# Fitting a nanobody to a charged sheet on a methyltransferase

This site on protein-L-isoaspartate carboxylmethyltransferase from Microbacterium sp. poses a mixed chemical problem. Its strands expose aliphatic and aromatic side chains, while the surrounding loops are crowded with acids and a few arginines. A binder has to cover the first kind of surface without stranding the charges of the second.

Target sequence: MAFPNAQTLQTWVDEFRDLGYPSAGTLRVLARDGDAATEDGLLTVHLADAETSIYVEPESSASERWLITLEARDEPITLDPAAMLRLAGELASVSALCAFLEARSIAARADRTA

Starting nanobody: QVQLVESGGGLVQAGGSLRLSCAASGFWDRILKVHWYRQAPGKEREWVAAIQRLSGETHYADSVKGRFTISRDNAKNTVYLQMNSLKPEDTAVYYCNVLLRVTRPEMEFYWGQGTQVTVSA

Predicted starting complex, target first:
């Protein structure tokens, strides 16, 4: 299976957190019907200052590439410089998390084909 | 709560075509992404295709690329799966799955009830 299930995705997220990376906002793994062991997972990220939601999942079932989607906004946001800096840090952490998930996906595919 | 009504399934000969629909009643503007999944008897549920509602960006499983096309009609609150060059291995119950923004920032998945597709040799 090319997509990680929600249980596996939760394990990878926990491993990322244990590495001591800065917070990537509030992270939540969603299962599609509550069966974390069998259903594809999706990661959601809430950016605190921007009140913007992000969802993260693989590009396709055949891809190890993880895509980050920022939800369209209805209204503009205005941030002071400190909030802007915190947002930049959150975005950098989300990018690092997705790179970590890609590496885990590549390793998981290699194990199944070996 | 969003309600999803799938339709368009049926029995078709190999090489034939079907068009599945997933119509949403309410909350269309909060649907972020729509996936099609399928499940054959005795097999795990398999991802087939996805479309982002707003941008129209699409992605497909390798097993269906070139044969299936996912699209949406914003005026009818409906996502379609056009299935061409059908093969017996495409036989399954097809489900639509939506990622819905419940509130900012909360998202949840919702499933349709499924529609049966049977492809005879």
């Amino acid at each position: 299976m090319a997509f990680p299930n929600a249980q596996t995705l939760q394990t990878w997220v926990d491993e990322f957190r244990d590495l001591g990376y800065p917070s990537a906002g509030t992270l939540r793994v969603l299962a599609r019907d509550g069966d974390a062991a069998t259903e594809d997972g999706l990661l959601t990220v809430h950016l605190a200052d921007a009140e913007t939601s992000i969802y993260v999942e693989p590009e396709s079932s055949a891809s190890e590439r993880w895509l980050i989607t920022l939800e369209a906004r209805d209204e503009p946001i205005t941030l002071d410089p400190a909030a802007m800096l915190r947002l930049a840090g959150e975005l950098a952490s989300v990018s690092a998390l997705c790179a970590f998930l890609e590496a885990r996906s590549i390793a998981a595919r290699a194990d199944r084909t070996a | 709560q969003v309600q999803l009504v799938e339709s368009g399934g049926g029995l078709v000969q190999a090489g034939g075509s079907l068009r599945l629909s997933c119509a949403a009643s309410g909350f269309w503007d909060r649907i972020l992404k729509v996936h099609w999944y399928r499940q054959a008897p005795g097999k795990e549920r398999e991802w087939v295709a996805a479309i982002q509602r707003l941008s129209g960006e699409t992605h497909y499983a390798d097993s269906v690329k070139g044969r299936f096309t996912i699209s949406r009609d914003n005026a009818k609150n409906t996502v379609y799966l056009q299935m061409n060059s059908l093969k017996p291995e495409d036989t399954a119950v097809y489900y639509c799955n939506v990622l819905l923004r419940v509130t900012r920032p909360e998202m949840e998945f919702y499933w349709g009830q499924g529609t049966q597709v049977t492809v005879s040799a």

The structures are computed, and so is every rise or fall in binding, with no experiment to confirm them. Numbering runs sequentially along each chain, without an antibody scheme. Each variant mutates the working design, the best nanobody so far, and is compared with it.

## L32→R, Q52→L and P105→V

What does one mutation in each CDR do? Predicted binding is weaker. The new arginine forms a salt bridge with target E71 but gives up leucine's contact with target Y55, and binder H35 loses its hydrogen bond to target E57. L52 stays peripheral and V105 keeps proline's contacts, so the loss may lie mainly in CDR1.

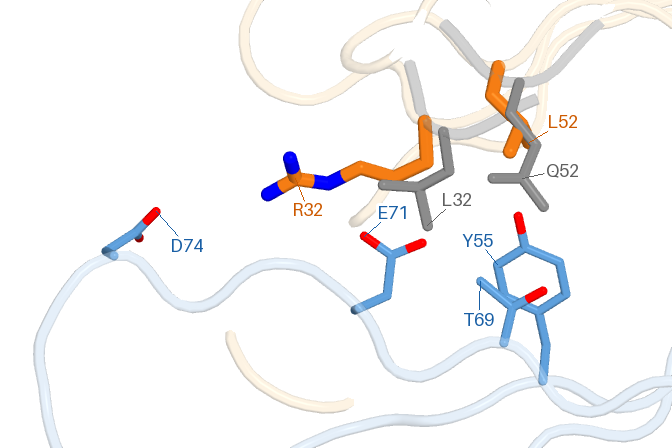
L32→R and Q52→L near target Y55, T69, E71 and D74, with old side chains gray, new ones orange and target residues blue. The close-ups each come from a single predicted structure, whose polar contacts are dashed; the discussion ignores those that don't recur across predictions.

## K33→E, R101→A and R104→S

How does a less positive CDR1 and CDR3 fare? Computed binding goes down sharply, and the complex cannot be modelled reliably. The old side chains formed salt bridges with target E57, E71 and D74. Removing them while adding an acid plausibly suits this acidic surface poorly.

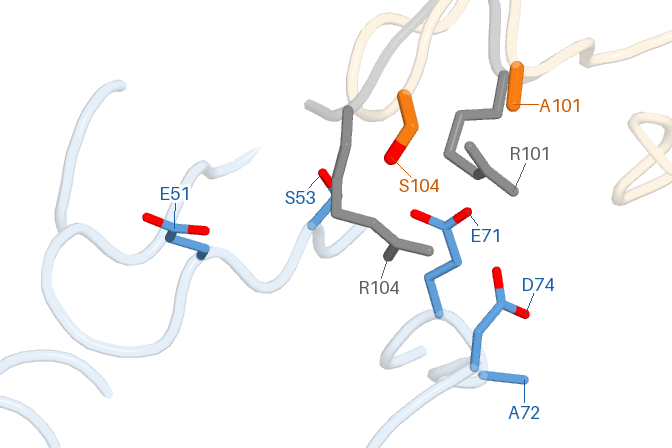
R104→S and R101→A, laid onto the earlier pose, near target E51, E71 and D74.

## L32→E, L54→Y and P105→A

What comes of an acid in CDR1, a ring in CDR2 and alanine in CDR3? The variant ranks worse. Binder E32 still lies against target Y55 and E71, but now puts like charges together, a likely cost. Y54 makes fuller contact with target A72, and A105 keeps proline's contacts.

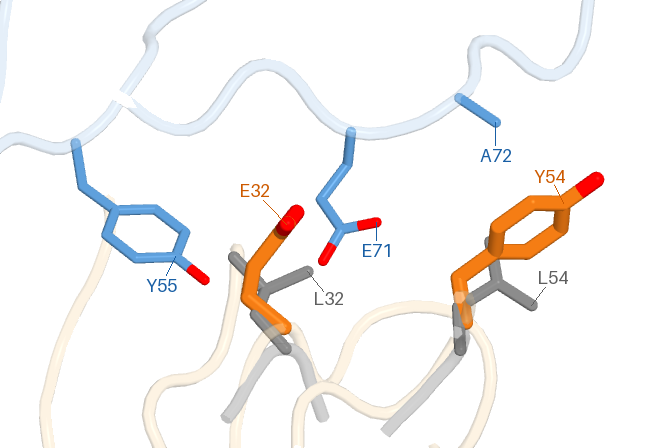
L32→E and L54→Y beside target Y55, E71 and A72.

## D29→L and F109→L

What happens with leucine at these CDR1 and CDR3 positions? The pair is predicted to be very harmful, and no dependable pose emerges. Binder F109 had covered target L30, A31, R32 and L42. Binder D29 had no steady partner, so any effect there may be indirect, perhaps through loop shape.

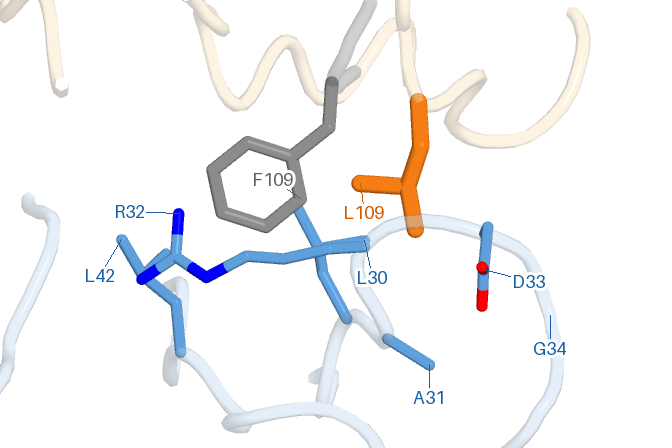
F109→L, laid onto the earlier pose, near target L30, A31, R32 and L42.

## H35→W, P105→Y and F109→L

How do larger rings in CDR1 and CDR3 combine with leucine at 109? Together they are predicted to strengthen binding, and this becomes the working design. W35 trades histidine's hydrogen bond to target E57 for contact with target R32. Y105 gives up a backbone bond to target S53 but spans target H46 and E51, while L109 loses target A31. The added aromatic surface may account for the gain, and L109 is evidently tolerated in this company.

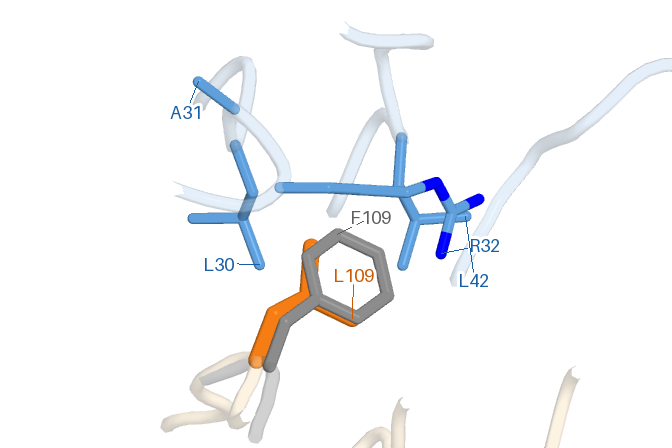
F109→L beside target L30, A31, R32 and L42.

## L32→Y, K33→L and N97→Y

What follows from two tyrosines and a leucine across CDR1 and CDR3? Predicted binding is far weaker, with no trustworthy placement of the nanobody. Binder K33 had paired with target E57, and binder N97 had hydrogen-bonded to target R32. Losing these polar partners is a possible cause, as is crowding by the rings.

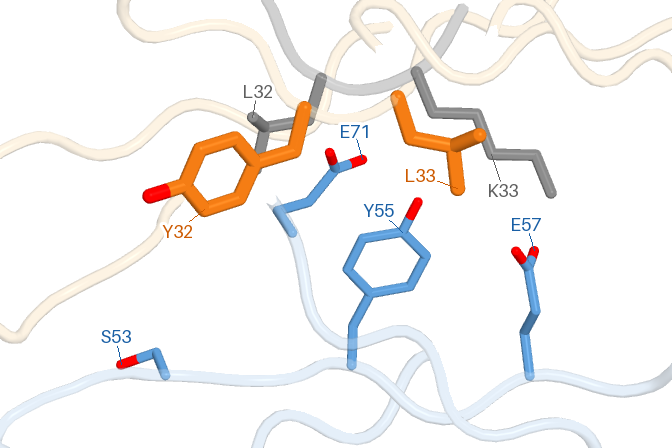
L32→Y and K33→L near target S53, Y55, E57 and E71.

## L32→W, W35→Y and R104→Y

What about aromatics at two CDR1 positions and one in CDR3? Computed binding goes up, and all three are carried forward. Y104 replaces a salt bridge to target E51 with a broad fit against target E51, T52 and R73. Its backbone bonds to target S53, and its side chain to the backbone of target D74.

Y35 keeps contact with target R32 and restores the hydrogen bond to target E57, while W32 adds one to target S53. Tyrosine offers both a flat face and a hydroxyl, which probably suits these mixed surroundings.

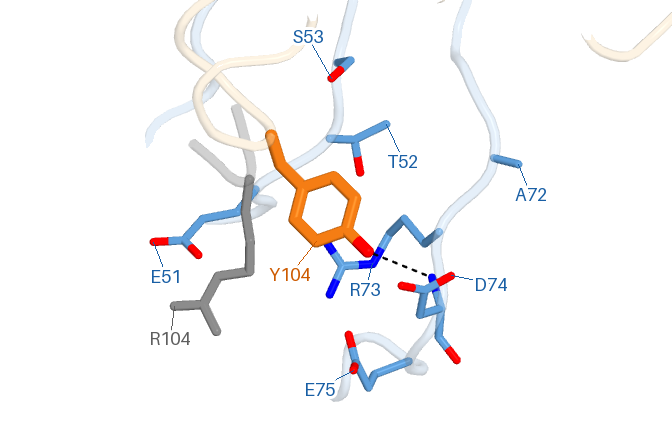
R104→Y among target E51, T52, S53, R73 and D74.

## W32→Y, L54→I and N97→M

How do these similarly sized replacements across the CDRs perform? The variant ranks worse. Binder Y32 reproduces tryptophan's contacts, and I54 remains marginal. M97 rests against target R32 without asparagine's hydrogen bond, and binder Y35 loses contact with that arginine, which may explain the decline.

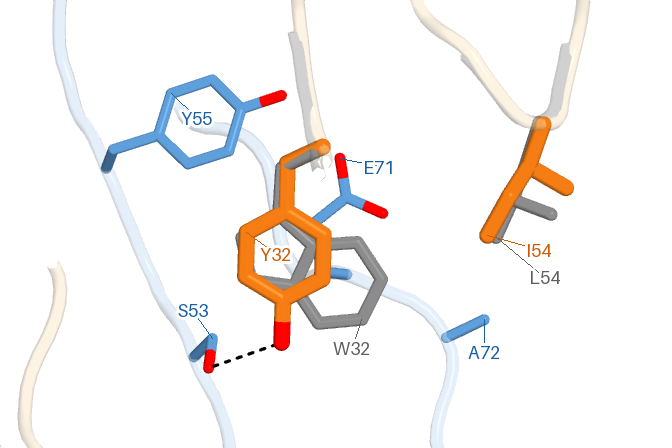
W32→Y and L54→I near target S53, Y55, E71 and A72.

## Y35→T and L109→F

What if a ring leaves CDR1 while another returns to CDR3? The exchange is predicted to weaken binding greatly. F109 regains target A31, but T35 only grazes target R32 and no longer reaches target E57. Binder W32 also loses target Y55. Threonine is probably too short to do tyrosine's job.

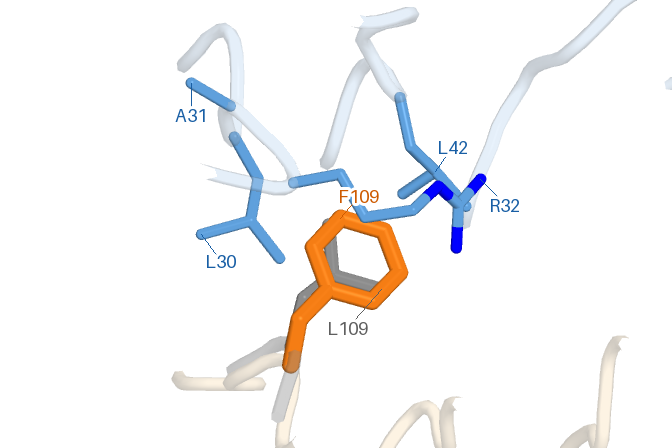
L109→F beside target L30, A31, R32 and L42.

## Q52→D and Y105→R

What does adding an acid to CDR2 and a base to CDR3 do? Computed binding falls steeply. D52 drops glutamine's hydrogen bond to target Y55 and sits near the like charge of target E71. R105 keeps target H46 but loses target E51, and binder Y104 loses part of its hold on target T52 and S53. Both repulsion and a disturbed CDR3 could contribute.

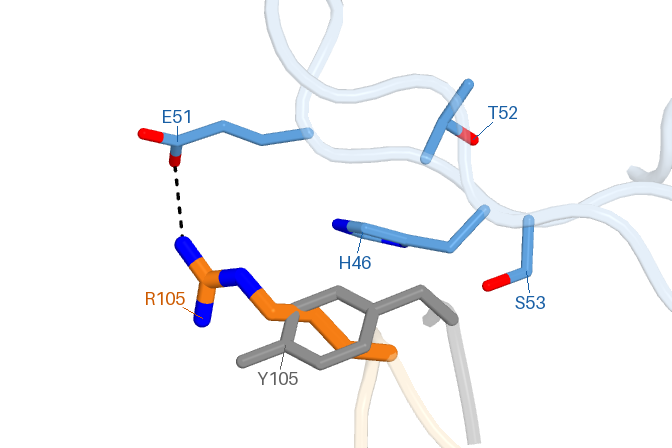
Y105→R near target H46, E51, T52 and S53.

## W32→L and L109→F

What happens when these CDR1 and CDR3 positions return to their starting residues? Predicted binding is stronger, giving a new working design. L32 loses the hydrogen bond to target S53 but still covers target Y55 and E71. F109 recovers target A31, while binder N97 settles against target R32 and binder M107 against target Y55. The same L109→F accompanied the steep drop with Y35→T, which points to threonine as the likelier problem there.

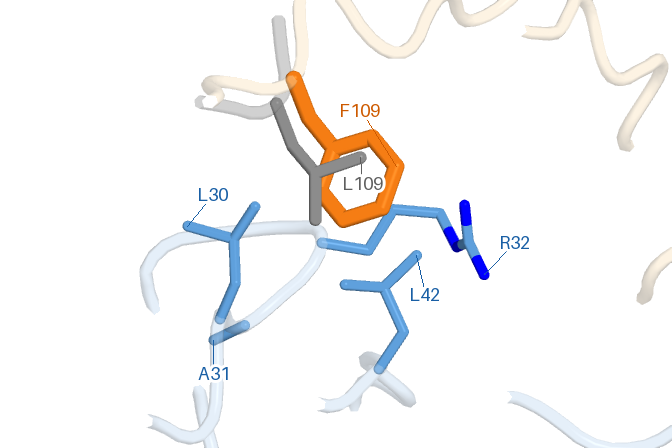
L109→F with target L30, A31, R32 and L42.

## Y35→N and L54→N

How does asparagine serve in CDR1 and CDR2? The variant ranks far worse. Like threonine, N35 only brushes target R32 and misses target E57. Position 54 stays at the fringe near target A72, so the lost reach at 35 is the more plausible cause.

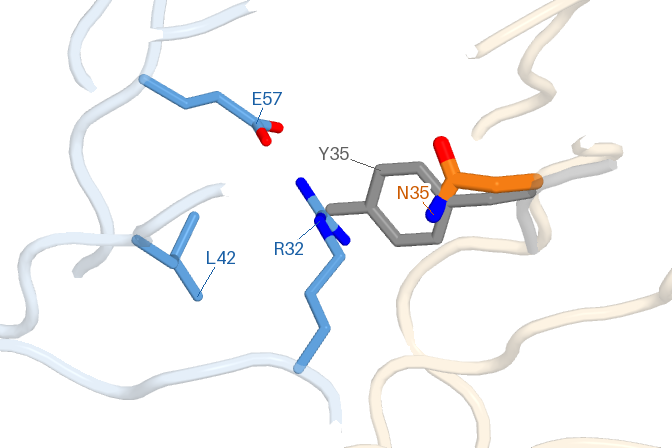
Y35→N near target R32, L42 and E57.

## L32→N and F109→W

What comes of an amide in CDR1 and a bigger ring in CDR3? The pair is predicted to be very harmful. N32 keeps leucine's neighbours, W109 loses target A31, and binder N97 lies less closely against target R32. These modest contact changes do not explain so large a drop.

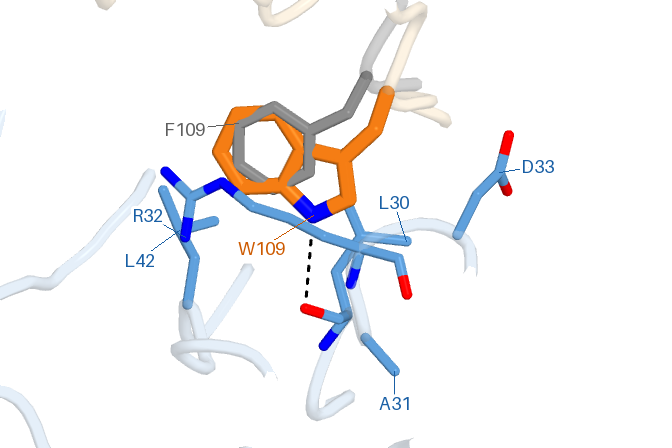
F109→W near target L30, A31, R32 and L42.

## N97→L and Y104→D

How do leucine and aspartate work within CDR3? Predicted binding is much weaker. L97 touches target R32 but cannot hydrogen-bond to it. D104 loses tyrosine's contacts with target T52, R73 and D74 and brings a negative charge beside target E51. Both mutations look chemically costly.

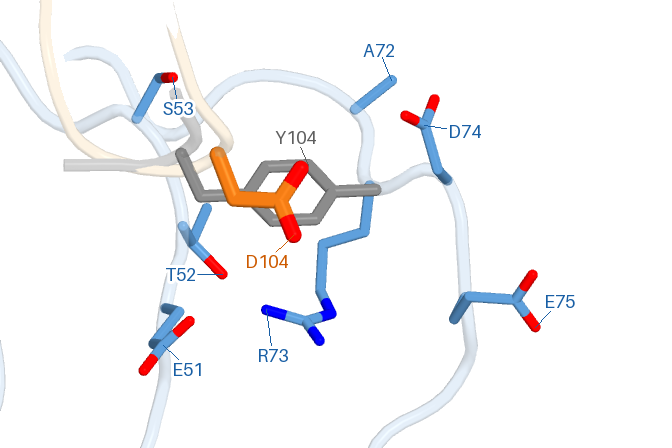
Y104→D among target E51, T52, S53, R73 and D74.

## L32→I, L54→I and L99→K

What if a leucine in each CDR is replaced? Computed binding drops a long way, and the binding mode becomes uncertain. Binder L99 had lain against target L42 and Y55, where burying a lysine would be expensive. That seems a likelier cause than the isoleucines, though it is not tested alone.

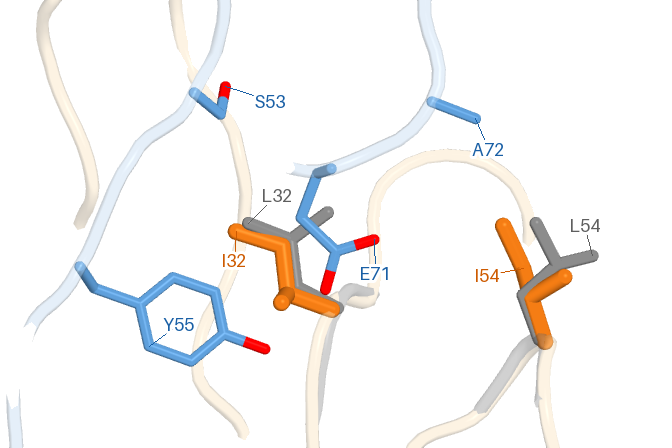
L54→I and L32→I, laid onto the earlier pose, near target Y55, E71 and A72.

## Y104→F, Y105→G and F109→T

What is the effect of trimming three CDR3 aromatics? The variant ranks worse. Without the hydroxyl, F104 retains only target E51. G105 scarcely meets target H46, and T109 leaves target L30, A31 and L42, though it bonds to the backbone of target D33. Contacts gained elsewhere, including a salt bridge from binder R45 to target E39, may soften the loss.

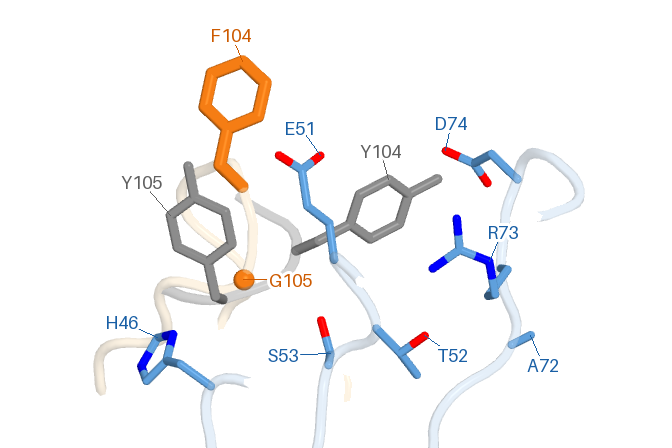
Y104→F and Y105→G near target H46, E51, S53 and D74.

## L32→P and N97→D

What do proline in CDR1 and an acid in CDR3 bring? They are predicted to weaken binding greatly. The contacts do not show why: P32 still meets target Y55 and E71, and D97 forms a salt bridge with target R32 in place of asparagine's hydrogen bond. Loop strain or the cost of burying an acid could be responsible.

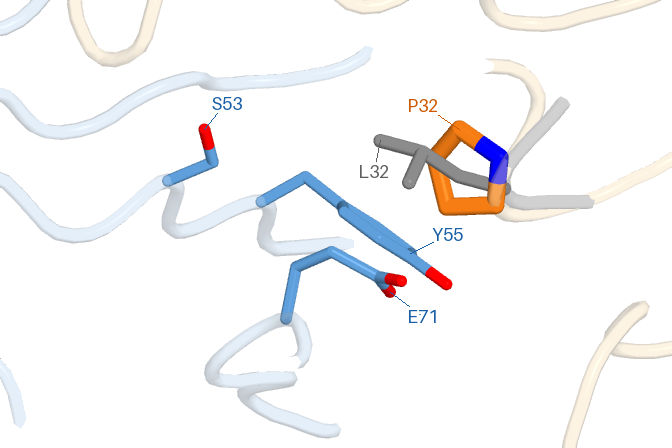
L32→P beside target S53, Y55 and E71.

## K33→M, R101→P and Y105→N

How does the design take methionine in CDR1 with proline and asparagine in CDR3? Predicted binding is far weaker, and the model settles on no reliable arrangement. The mutations remove binder K33's salt bridge to target E57 and the ring that covered target H46 and E51. Binder R101 made little contact, but proline there might reshape the loop.

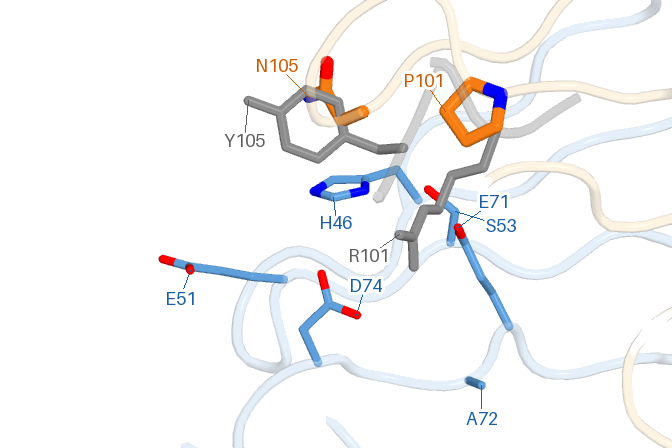
Y105→N and R101→P near target H46, E51, A72 and D74.

## L99→R and Y105→L

What results from arginine and leucine at these CDR3 positions? Computed binding goes down heavily, leaving the pose unresolved. As with lysine, a charge replaces the leucine that sat against target L42 and Y55. The lost ring beside target H46 and E51 may add to the damage.

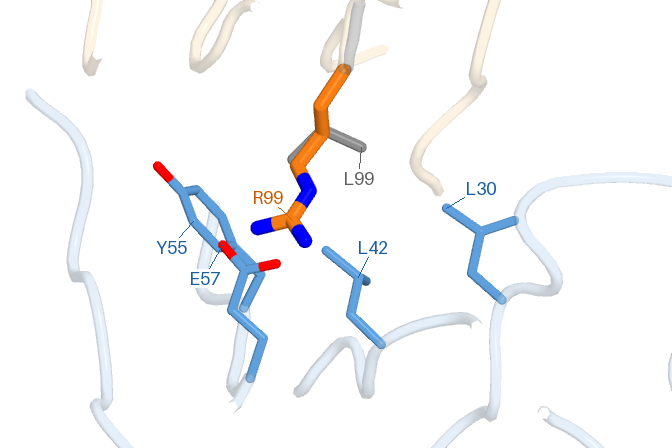
L99→R, laid onto the earlier pose, near target L30, L42, Y55 and E57.

## The resulting design

The best design is the one reached by W32→L and L109→F. It differs from the start by H35→Y, R104→Y and P105→Y. Its predicted binding is far stronger, and its interface is modelled with confidence.

Final nanobody: QVQLVESGGGLVQAGGSLRLSCAASGFWDRILKVYWYRQAPGKEREWVAAIQRLSGETHYADSVKGRFTISRDNAKNTVYLQMNSLKPEDTAVYYCNVLLRVTYYEMEFYWGQGTQVTVSA

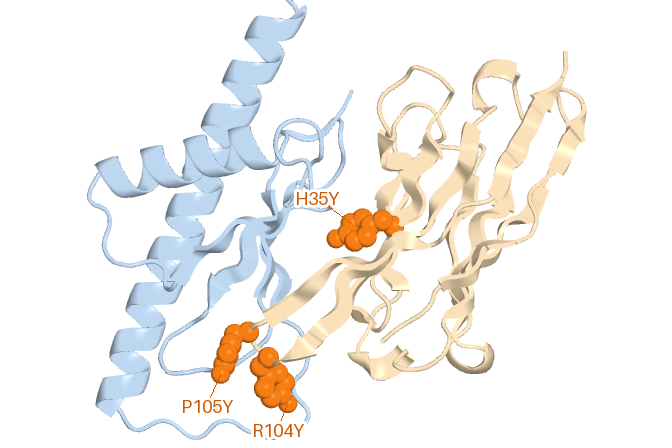
The final complex, with the target pale blue, the binder pale orange and side chains that differ from the start as orange spheres.

## What this target wants

Every variant combines mutations, so single-position preferences are inferences. The predictions favor tyrosines where a ring can lie against polar side chains: binder Y35 between target R32 and E57, Y104 along target E51 to S53 and the R73 and D74 loop, and Y105 against target H46 and E51.

On the strands they favor nonpolar binder residues: L32 and L99 around target Y55, and F109 over target L30, A31 and L42. They also favor keeping binder K33 opposite target E57 and a neutral hydrogen-bonding N97 at target R32. Framework Y37 and W111 also hold that arginine, while framework R45 pairs with target D33 and W47 covers target F3, S60 and S61. None of these framework positions is varied.

The predictions disfavor acids at binder 32, 33, 52 and 104, near the target's own acids, as well as positive charge at 99 and short side chains at 35. A new salt bridge alone does not ensure better predicted binding.